Designing a minibinder against triosephosphate isomerase

A phenylalanine on a surface helix of the glycolytic enzyme triosephosphate isomerase presents an aromatic ring among methionine, threonine and many charged side chains. A 92-residue minibinder is modelled against this site, facing it with its β-strands. Nothing here has been tested at the bench: structures and changes in binding alike are computed.

Target sequence: MRKPVIAANWKMYKTPAQAQEFVTAFLPLVAGQDRAEIVLCPSATSLATVVAAVGGSGIAVGGQNIHQAEEGAYTGETSAQMLTALKVSHVIIGHSERRQYFCETDEIVNQKVHTALKHGLTPILCIGELLEEREAGKTEEVLLKQASIALKGISAEQAKQIVVAYEPVWAIGTGKTATPEMAGEAHFMIRTEIARLQGREVADAIRILYGGSVKPDNAASLLNQPEIDGALVGGASLVAESFAKIVKF

Starting binder sequence: MDYEEILRRIREELPDITLVEGKARRDLDSVFVRIRIREGPEAAERVAEAFARLAGLEPDRVRVYAIVEVGGQRDYVAIRVRREGDRLVLER

Predicted starting complex, target first:
């Protein structure tokens, strides 16, 4: 069985002081657990604080974005070198909110994946269909297209380093979630496409996370699905007690 | 005929196929079928064809996602079945 990854996407929440408060409360709640890999993904302004606060606990820290260029006149953006200098190990790429609000295309997502891998950062690659695409029966078509474009030019060895997150966009931030069966189906579709693109060994190794609404009361039913290898958690990840319950599902 | 009954009939009609797990769920005009078998991808095709035939005209498409476990190794196979007129079209 693949080791679960439980990632917290804090989005645009928490000052550095609030991030420190979270980690201080969170560490004792997950002390001694080795079931899941834990990744905290704070805003850019809290990255250094969270890295320092998690110390040698074994908890990883991820960025919420990366720019595809090595450096340059991109006011406000975060380069791969800025992340690695902070000892950040992961980065969320292609999150639906960036696709929606900041015009990230599948081609830009692919470029960001290449840049992350070049610098030894683990991508948390987000893919998922919109409600209208699901209602039109196009879920499979959308997921296969997004996976194929995102992985273009990536070797099998590189692909083993990627974590994928399935985001049913219609469920993000709404309190709605896929049934465990619906989520498992989408994860199956994605893993099968990865097997076609990259081979069975890559498909068996890649963790595919559920990125819809995950809360303490539904985590077990979702995360015990055979093809769901963890979660990318939004709102419930902002409260240390709630997130710890999801880590320990 | 509900999908649990279809899967039960498939086990009876194809006794040479070890259907370790099978679940099916309707999604709009399609049915998504998840199976685990011990025979090769050709067996997954046979399951997909049988499922589509027994389901009749109600679903326009059947999607079969199979885990194939042979000799301790796993392969992942997708079989798509569409109805075109009075015939079935299968694709990997």
């Amino acid at each position: 069985m693949r080791k679960p990854v439980i990632a917290a996407n804090w989005k645009m929440y928490k000052t550095p002081a609030q991030a420190q408060e979270f980690v201080t409360a969170f560490l004792p709640l997950v002390a001694g657990q080795d079931r899941a890999e834990i990744v905290l993904c704070p805003s850019a302004t809290s990255l250094a604080t969270v890295v320092a606060a998690v110390g040698g606990s074994g908890i990883a820290v991820g960025g919420q974005n990366i720019h595809q260029a090595e450096e340059g006149a991109y006011t406000g953006e975060t380069s791969a070198q800025m992340l690695t200098a902070l000892k950040v190990s992961h980065v969320i790429i292609g999150h639906s909110e960036r696709r929606q609000y900041f015009c990230e295309t599948d081609e830009i997502v692919n470029q960001k994946v290449h840049t992350a891998l070049k610098h030894g950062l683990t991508p948390i690659l987000c893919i998922g269909e919109l409600l209208e695409e699901r209602e039109a029966g196009k879920t499979e078509e959308v997921l296969l297209k997004q996976a194929s474009i995102a992985l273009k030019g990536i070797s099998a060895e590189q692909a083993k380093q990627i974590v994928v997150a399935y985001e049913p966009v219609w469920a993000i931030g709404t309190g709605k979630t896929a049934t465990p069966e619906m989520a498992g189906e989408a994860h199956f579709m994605i893993r099968t496409e990865i097997a076609r693109l990259q081979g069975r060994e890559v498909a068996d190794a890649i963790r595919i996370l559920y990125g819809g609404s995950v809360k303490p009361d539904n985590a077990a039913s979702l995360l015990n699905q055979p093809e769901i290898d963890g979660a990318l958690v939004g709102g419930a990840s902002l409260v240390a007690e709630s997130f710890a319950k999801i880590v320990k599902f | 005929m509900d999908y649990e009954e279809i899967l039960r009939r498939i086990r009876e009609e194809l006794p040479d196929i070890t259907l370790v797990e099978g679940k099916a769920r309707r999604d709009l005009d399609s049915v998504f079928v998840r199976i685990r078998i011990r025979e090769g991808p050709e067996a997954a095709e046979r399951v997909a064809e049988a499922f589509a035939r027994l389901a009749g005209l109600e679903p326009d498409r059947v999607r079969v996602y199979a885990i194939v476990e042979v000799g301790g190794q796993r392969d992942y196979v997708a079989i798509r079945v569409r109805r075109e007129g009075d015939r079935l079209v299968l694709e990997r």

The phenylalanine is the target's F188. Each step makes substitutions in the binder and compares the result with the baseline, the best design up to that point.

The first step pairs the loop substitutions L28V and D29N. L28 rests against the target's E135, while D29 has no lasting partner. With this pair, the binder is predicted to bind more tightly, and the variant becomes the baseline. V28 now lies against the target's G137, and N29 grazes A136. Elsewhere, binder R34 meets target E185, and binder R74 forms a salt bridge with D204, though it also nears the like-charged R2. A shorter side chain and one less negative charge may seat the loop better, but neither is tested alone.

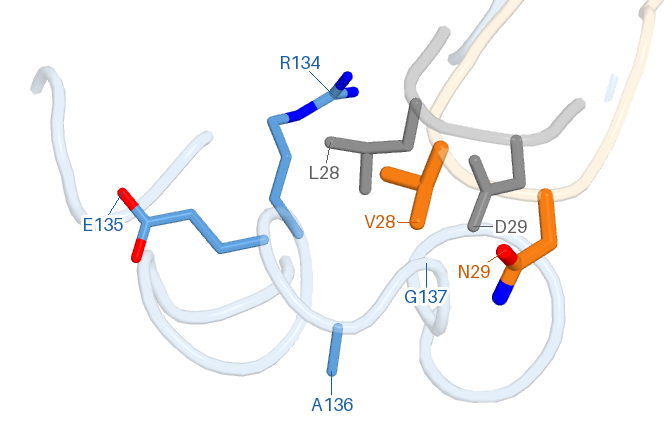
L28V and D29N beside target R134, E135, A136 and G137, with old side chains gray, new ones orange and target residues blue. Each close-up shows one of several predicted models, with close polar atoms joined by dashes; a bond that most other predictions lack is treated as absent in the text.

Next come Y76V and V77S, on the fourth strand. Y76 lies against the target's R191, T192, A195, A203 and D204, hydrogen-bonding to the last, whereas V77 only brushes T192. The computed reading is a large loss in affinity, and the baseline stands. No reliable bound arrangement emerges. Valine has neither the reach nor the hydroxyl of tyrosine, and serine may also weaken the strand.

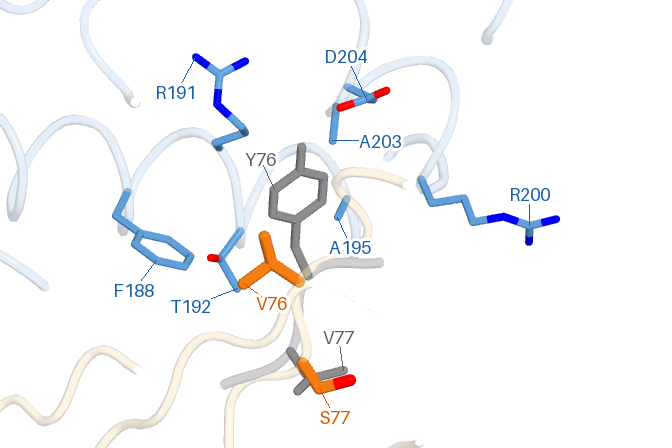
Y76V and V77S, laid onto the earlier pose, near target F188, R191, T192 and D204.

Q73M and V77P alter a loop glutamine that hydrogen-bonds to the target's R200, and the valine at the edge of T192. If they are introduced, the predicted verdict is severe impairment, so both are dropped. The model cannot place the binder with any certainty. Methionine is a poor substitute for a hydrogen-bonding amide, and proline lacks the backbone NH used in strand pairing; either could be responsible.

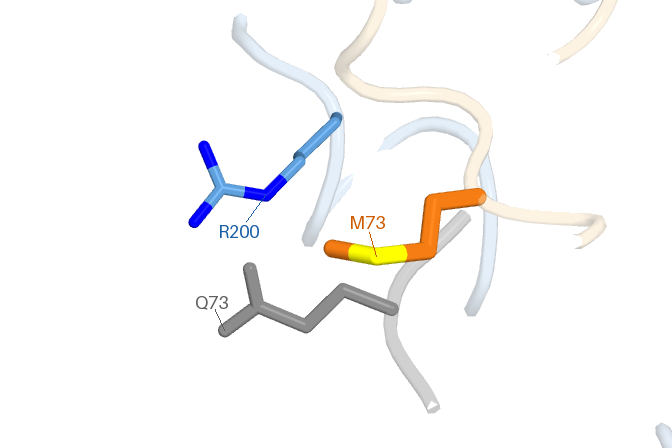
Q73M, laid onto the earlier pose, beside target R200.

The following step combines I67N with Y76E. I67 touches the target's F188, and Y76 spans the patch from R191 to D204. For this variant, the expected strength of binding shrinks sharply, and it is set aside. Its position on the target is unresolved. Two large, mostly nonpolar side chains have become polar, and the glutamate would probably bring negative charge close to the target's D204.

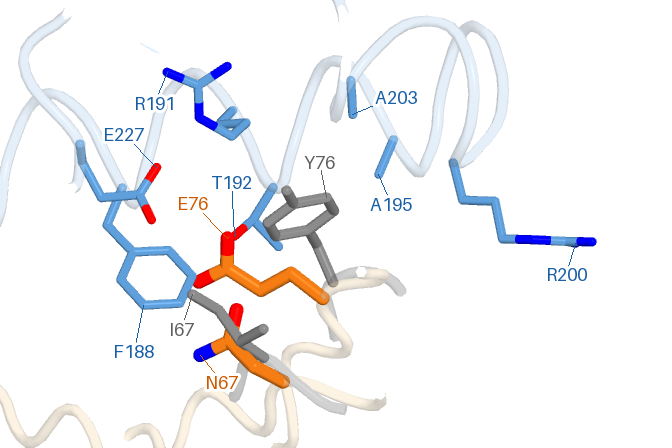
Y76E and I67N, laid onto the earlier pose, near target F188, R191, T192 and A195.

V70P and L90V change a loop residue and a fifth-strand residue, neither in regular contact with the target. Introduced into the baseline, they produce a predicted gain in binding and are carried forward. The new residues also stay clear of the target, and binder R34 loses its contact with E185, so the contacts do not explain the gain. Proline may stiffen the loop.

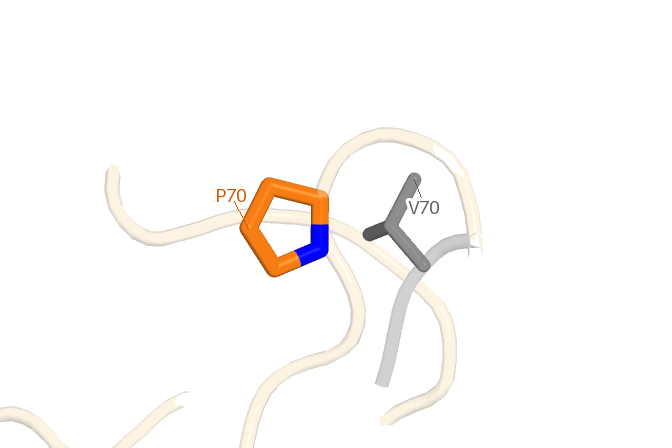
V70P, with the old binder laid onto the new pose and no target residue close enough to draw.

Y65L and I67V both fall on the third strand. Y65 hydrogen-bonds to the target's E140 and covers F188, M189 and T192, while I67 adjoins F188. With these substitutions, the modelled binder holds the target less tightly, and the baseline is retained. L65 keeps F188 and M189 but gives up E140 and T192; V67 still reaches F188, and binder R34 regains E185. The likeliest cost is the tyrosine's ability to join a nonpolar patch to a carboxylate, although the smaller valine may contribute.

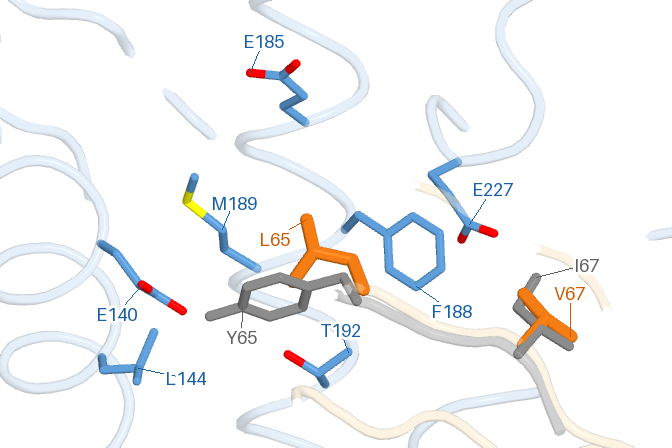
Y65L and I67V near target E140, F188, M189 and T192.

Another step brings together L54R on the second helix, R61I on the third strand and E69Y in a loop. None of the original residues engages the target. The computation points to a probable gain in affinity, and all three enter the baseline. The replacements make no persistent contact either, but binder F32 now reaches F188, R34 forms a salt bridge with E227, and R80 settles against E140. The effect seems indirect, perhaps a better-seated sheet, and cannot be assigned to one substitution.

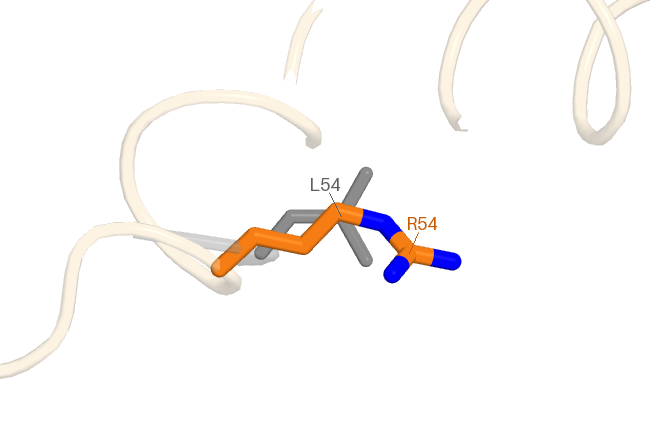
L54R, with no target residue close enough to draw.

R11E, E21R and V28G reverse two charges away from the interface and remove the side chain that meets the target's G137. If these are introduced, binding is predicted to be impaired, and they are not kept. G28 has no stable partner, and the contacts just gained by binder F32, R34 and R80 disappear. Glycine may leave the loop too flexible, though the charge reversals could also matter.

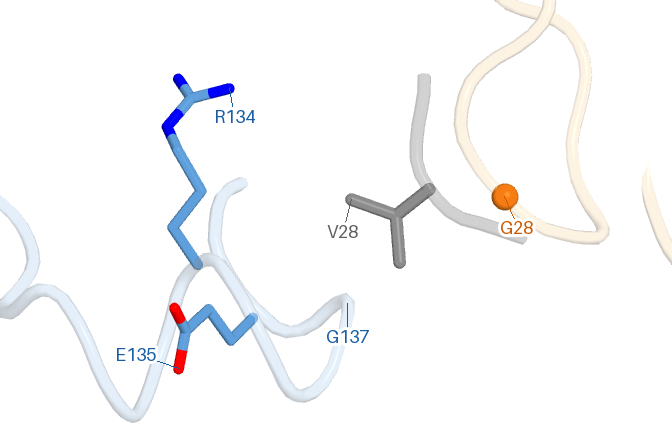
V28G beside target R134, E135 and G137.

V28L and Y65M restore the original leucine in place of the valine at the target's G137, and replace the tyrosine that links E140 with F188, M189 and T192. For this variant, computed binding strength falls steeply, leaving the baseline unchanged. L28 returns to E135, and M65 retains only F188. Binder R34 trades E227 for E185, F32 loses F188, and R63 fits less closely against E140. Methionine, like leucine, lacks the ring and hydroxyl of Y65, which plausibly adds to the cost of undoing L28V.

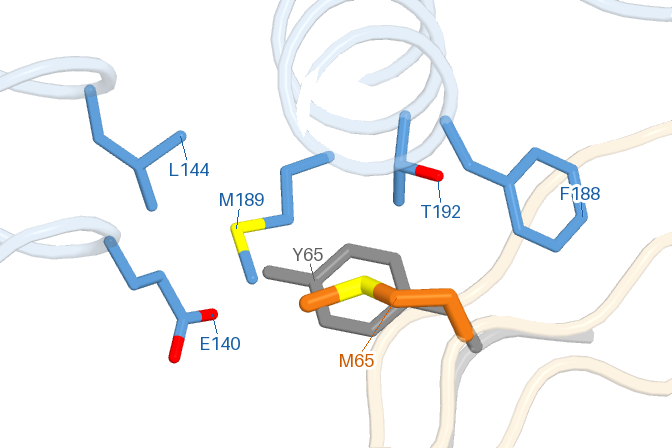
Y65M near target E140, L144, F188, M189 and T192.

R63H and V77T act on an arginine salt-bridged to the target's E140 and on the valine that skims T192. Introduced into the baseline, they produce a large predicted loss and are discarded. H63 still hydrogen-bonds to E140, but without the salt bridge, and T77 leaves the target. The whole binder shifts: its S30 reaches E140, its Y69 and Y76 meet P226, and its D27 parts from R134. A shorter, mostly neutral histidine may anchor the sheet poorly, although threonine could share the blame.

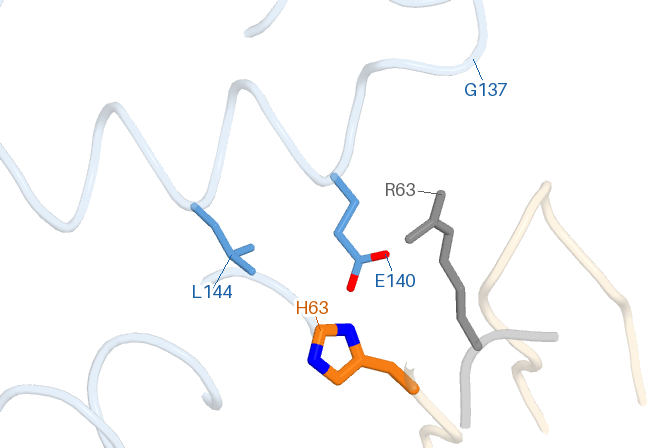
R63H beside target G137, E140 and L144.

R25K, F32Q and R63H are then made together. R25 touches the target's E181 and forms a salt bridge with E185, close to the like-charged R134; F32 covers E185, F188 and M189; and R63 pairs with E140. With this set, the binder is expected to bind far less tightly, and the baseline stays. No dependable complex is obtained. Lysine preserves a charge, but losing an aromatic cover and the charge at position 63 together may be too much.

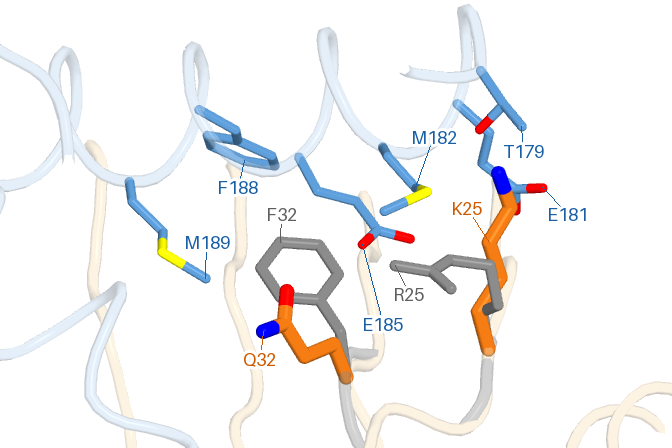
F32Q and R25K, laid onto the earlier pose, near target E181, E185, F188 and M189.

A66L, Y76Q and R80H involve an alanine at the fringe of the target's F188, the tyrosine stretching from F188 to D204, and another arginine paired with E140. The predicted reading is a heavy loss in affinity, so none is adopted. The binding geometry is left uncertain. Glutamine can hydrogen-bond but offers no broad ring, histidine probably weakens the charge pairing, and leucine may crowd its surroundings.

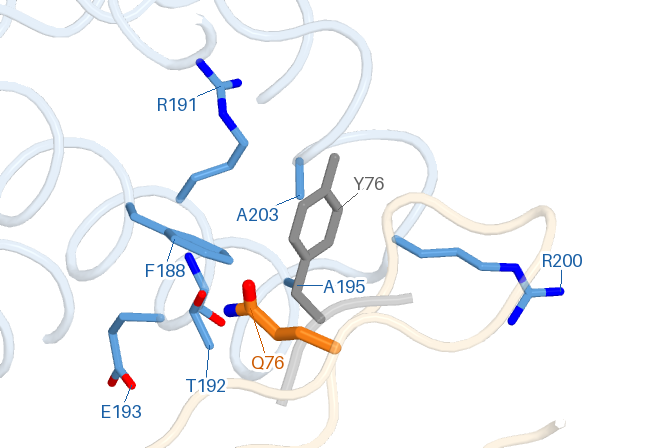
Y76Q, laid onto the earlier pose, near target F188, R191, T192 and A195.

D27N and A66S are modest changes in size. D27 forms a salt bridge with the target's R134 while sitting near the like-charged E185, and A66 lightly touches F188. If both are introduced, the modelled verdict is severe impairment, and the baseline is kept. The binder finds no well-supported placement. The earlier contacts do not readily explain so large an effect; serine might disturb the third strand, or asparagine the first.

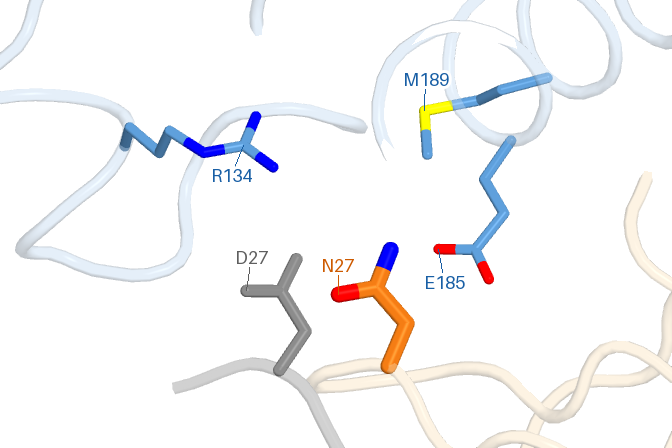
D27N near target R134, E185 and M189.

R25E, F32K and R63H return to the arginines paired with the target's E185 and E140, and to the phenylalanine over F188 and M189. For this variant, predicted binding weakens greatly, and it goes no further. The model offers no trustworthy arrangement. Glutamate would face the acidic E181 and E185, and lysine would put a charge on a nonpolar patch, but their effects cannot be separated from that of R63H.

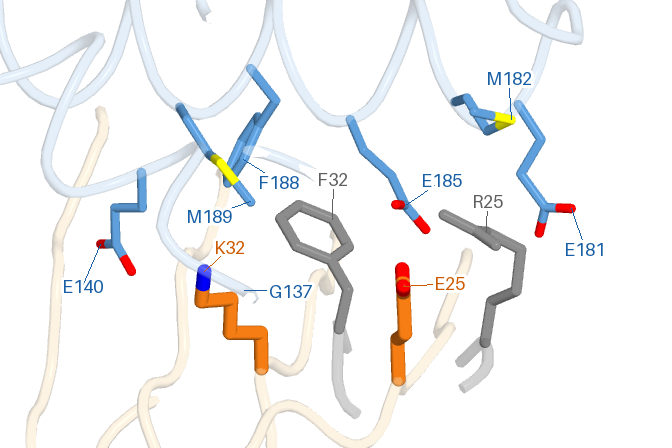
F32K and R25E near target E181, E185, F188 and M189.

D27S and R34S replace the binder's salt-bridge partners for the target's R134 and E227; R34 also leans on F188. Introduced into the baseline, they produce essentially no net change in predicted binding, and the baseline is not replaced. S27 has no lasting contact, while S34 still touches F188. Both bridges therefore seem dispensable, perhaps because they are exposed to water and because removing D27 also relieves repulsion from E185. Lost charge alone is thus unlikely to explain the result for D27N with A66S.

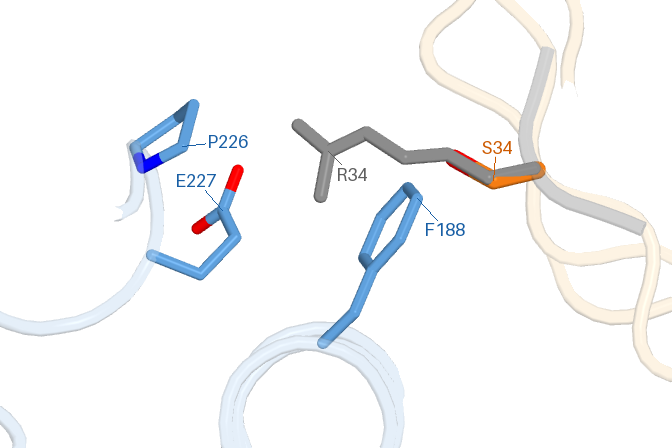
R34S near target F188, P226 and E227.

R25K and Y76W conserve, respectively, the positive charge facing the target's E185 and the aromatic character beside R191, T192 and A195. With this pair, the binder is predicted to bind much less tightly, and both are rejected. No convincing bound structure results. Tryptophan is bulkier and lacks the hydroxyl available to D204, suggesting that aromaticity alone is insufficient, though lysine may also be a poor stand-in for R25.

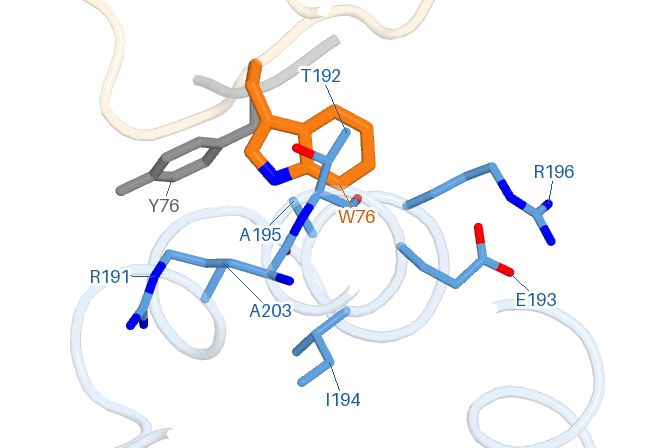
Y76W, laid onto the earlier pose, near target R191, T192, A195 and A203.

The best design overall comes from the seventh step and carries L28V, D29N, L54R, R61I, E69Y, V70P and L90V. Its predicted binding is far better than that of the starting design, and its interface is modelled with confidence.

Final binder sequence: MDYEEILRRIREELPDITLVEGKARRDVNSVFVRIRIREGPEAAERVAEAFARRAGLEPDIVRVYAIVYPGGQRDYVAIRVRREGDRLVVER

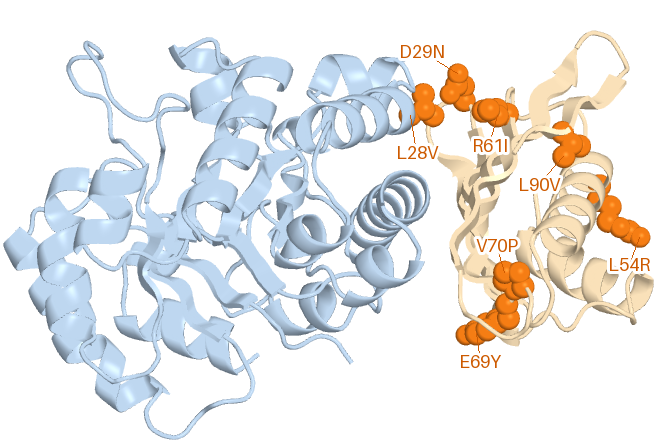
The final complex, with the target pale blue, the binder pale orange and side chains that differ from the start as orange spheres.

The predictions favor a binder that surrounds the target's F188 and M189 with large nonpolar side chains, here F32, Y65 and I67. Tyrosine suits binder positions 65 and 76, where it combines a broad ring with a hydrogen bond to the target's E140 or D204. Around this center, the favored designs answer the target's acids with arginine, placing R63 and R80 at E140, R25 at E185 and R74 at D204, while binder Q73 meets R200 and a compact V28 sits at G137. The salt bridges from binder D27 and R34 appear optional.

Since substitutions always come in groups, these preferences remain inferences. The predictions argue against replacing either tyrosine, putting polar residues at binder position 32 or histidine at 63 or 80, and disturbing A66 or V77 despite their slight contacts. They favor keeping this core intact and varying the loops and positions away from the interface.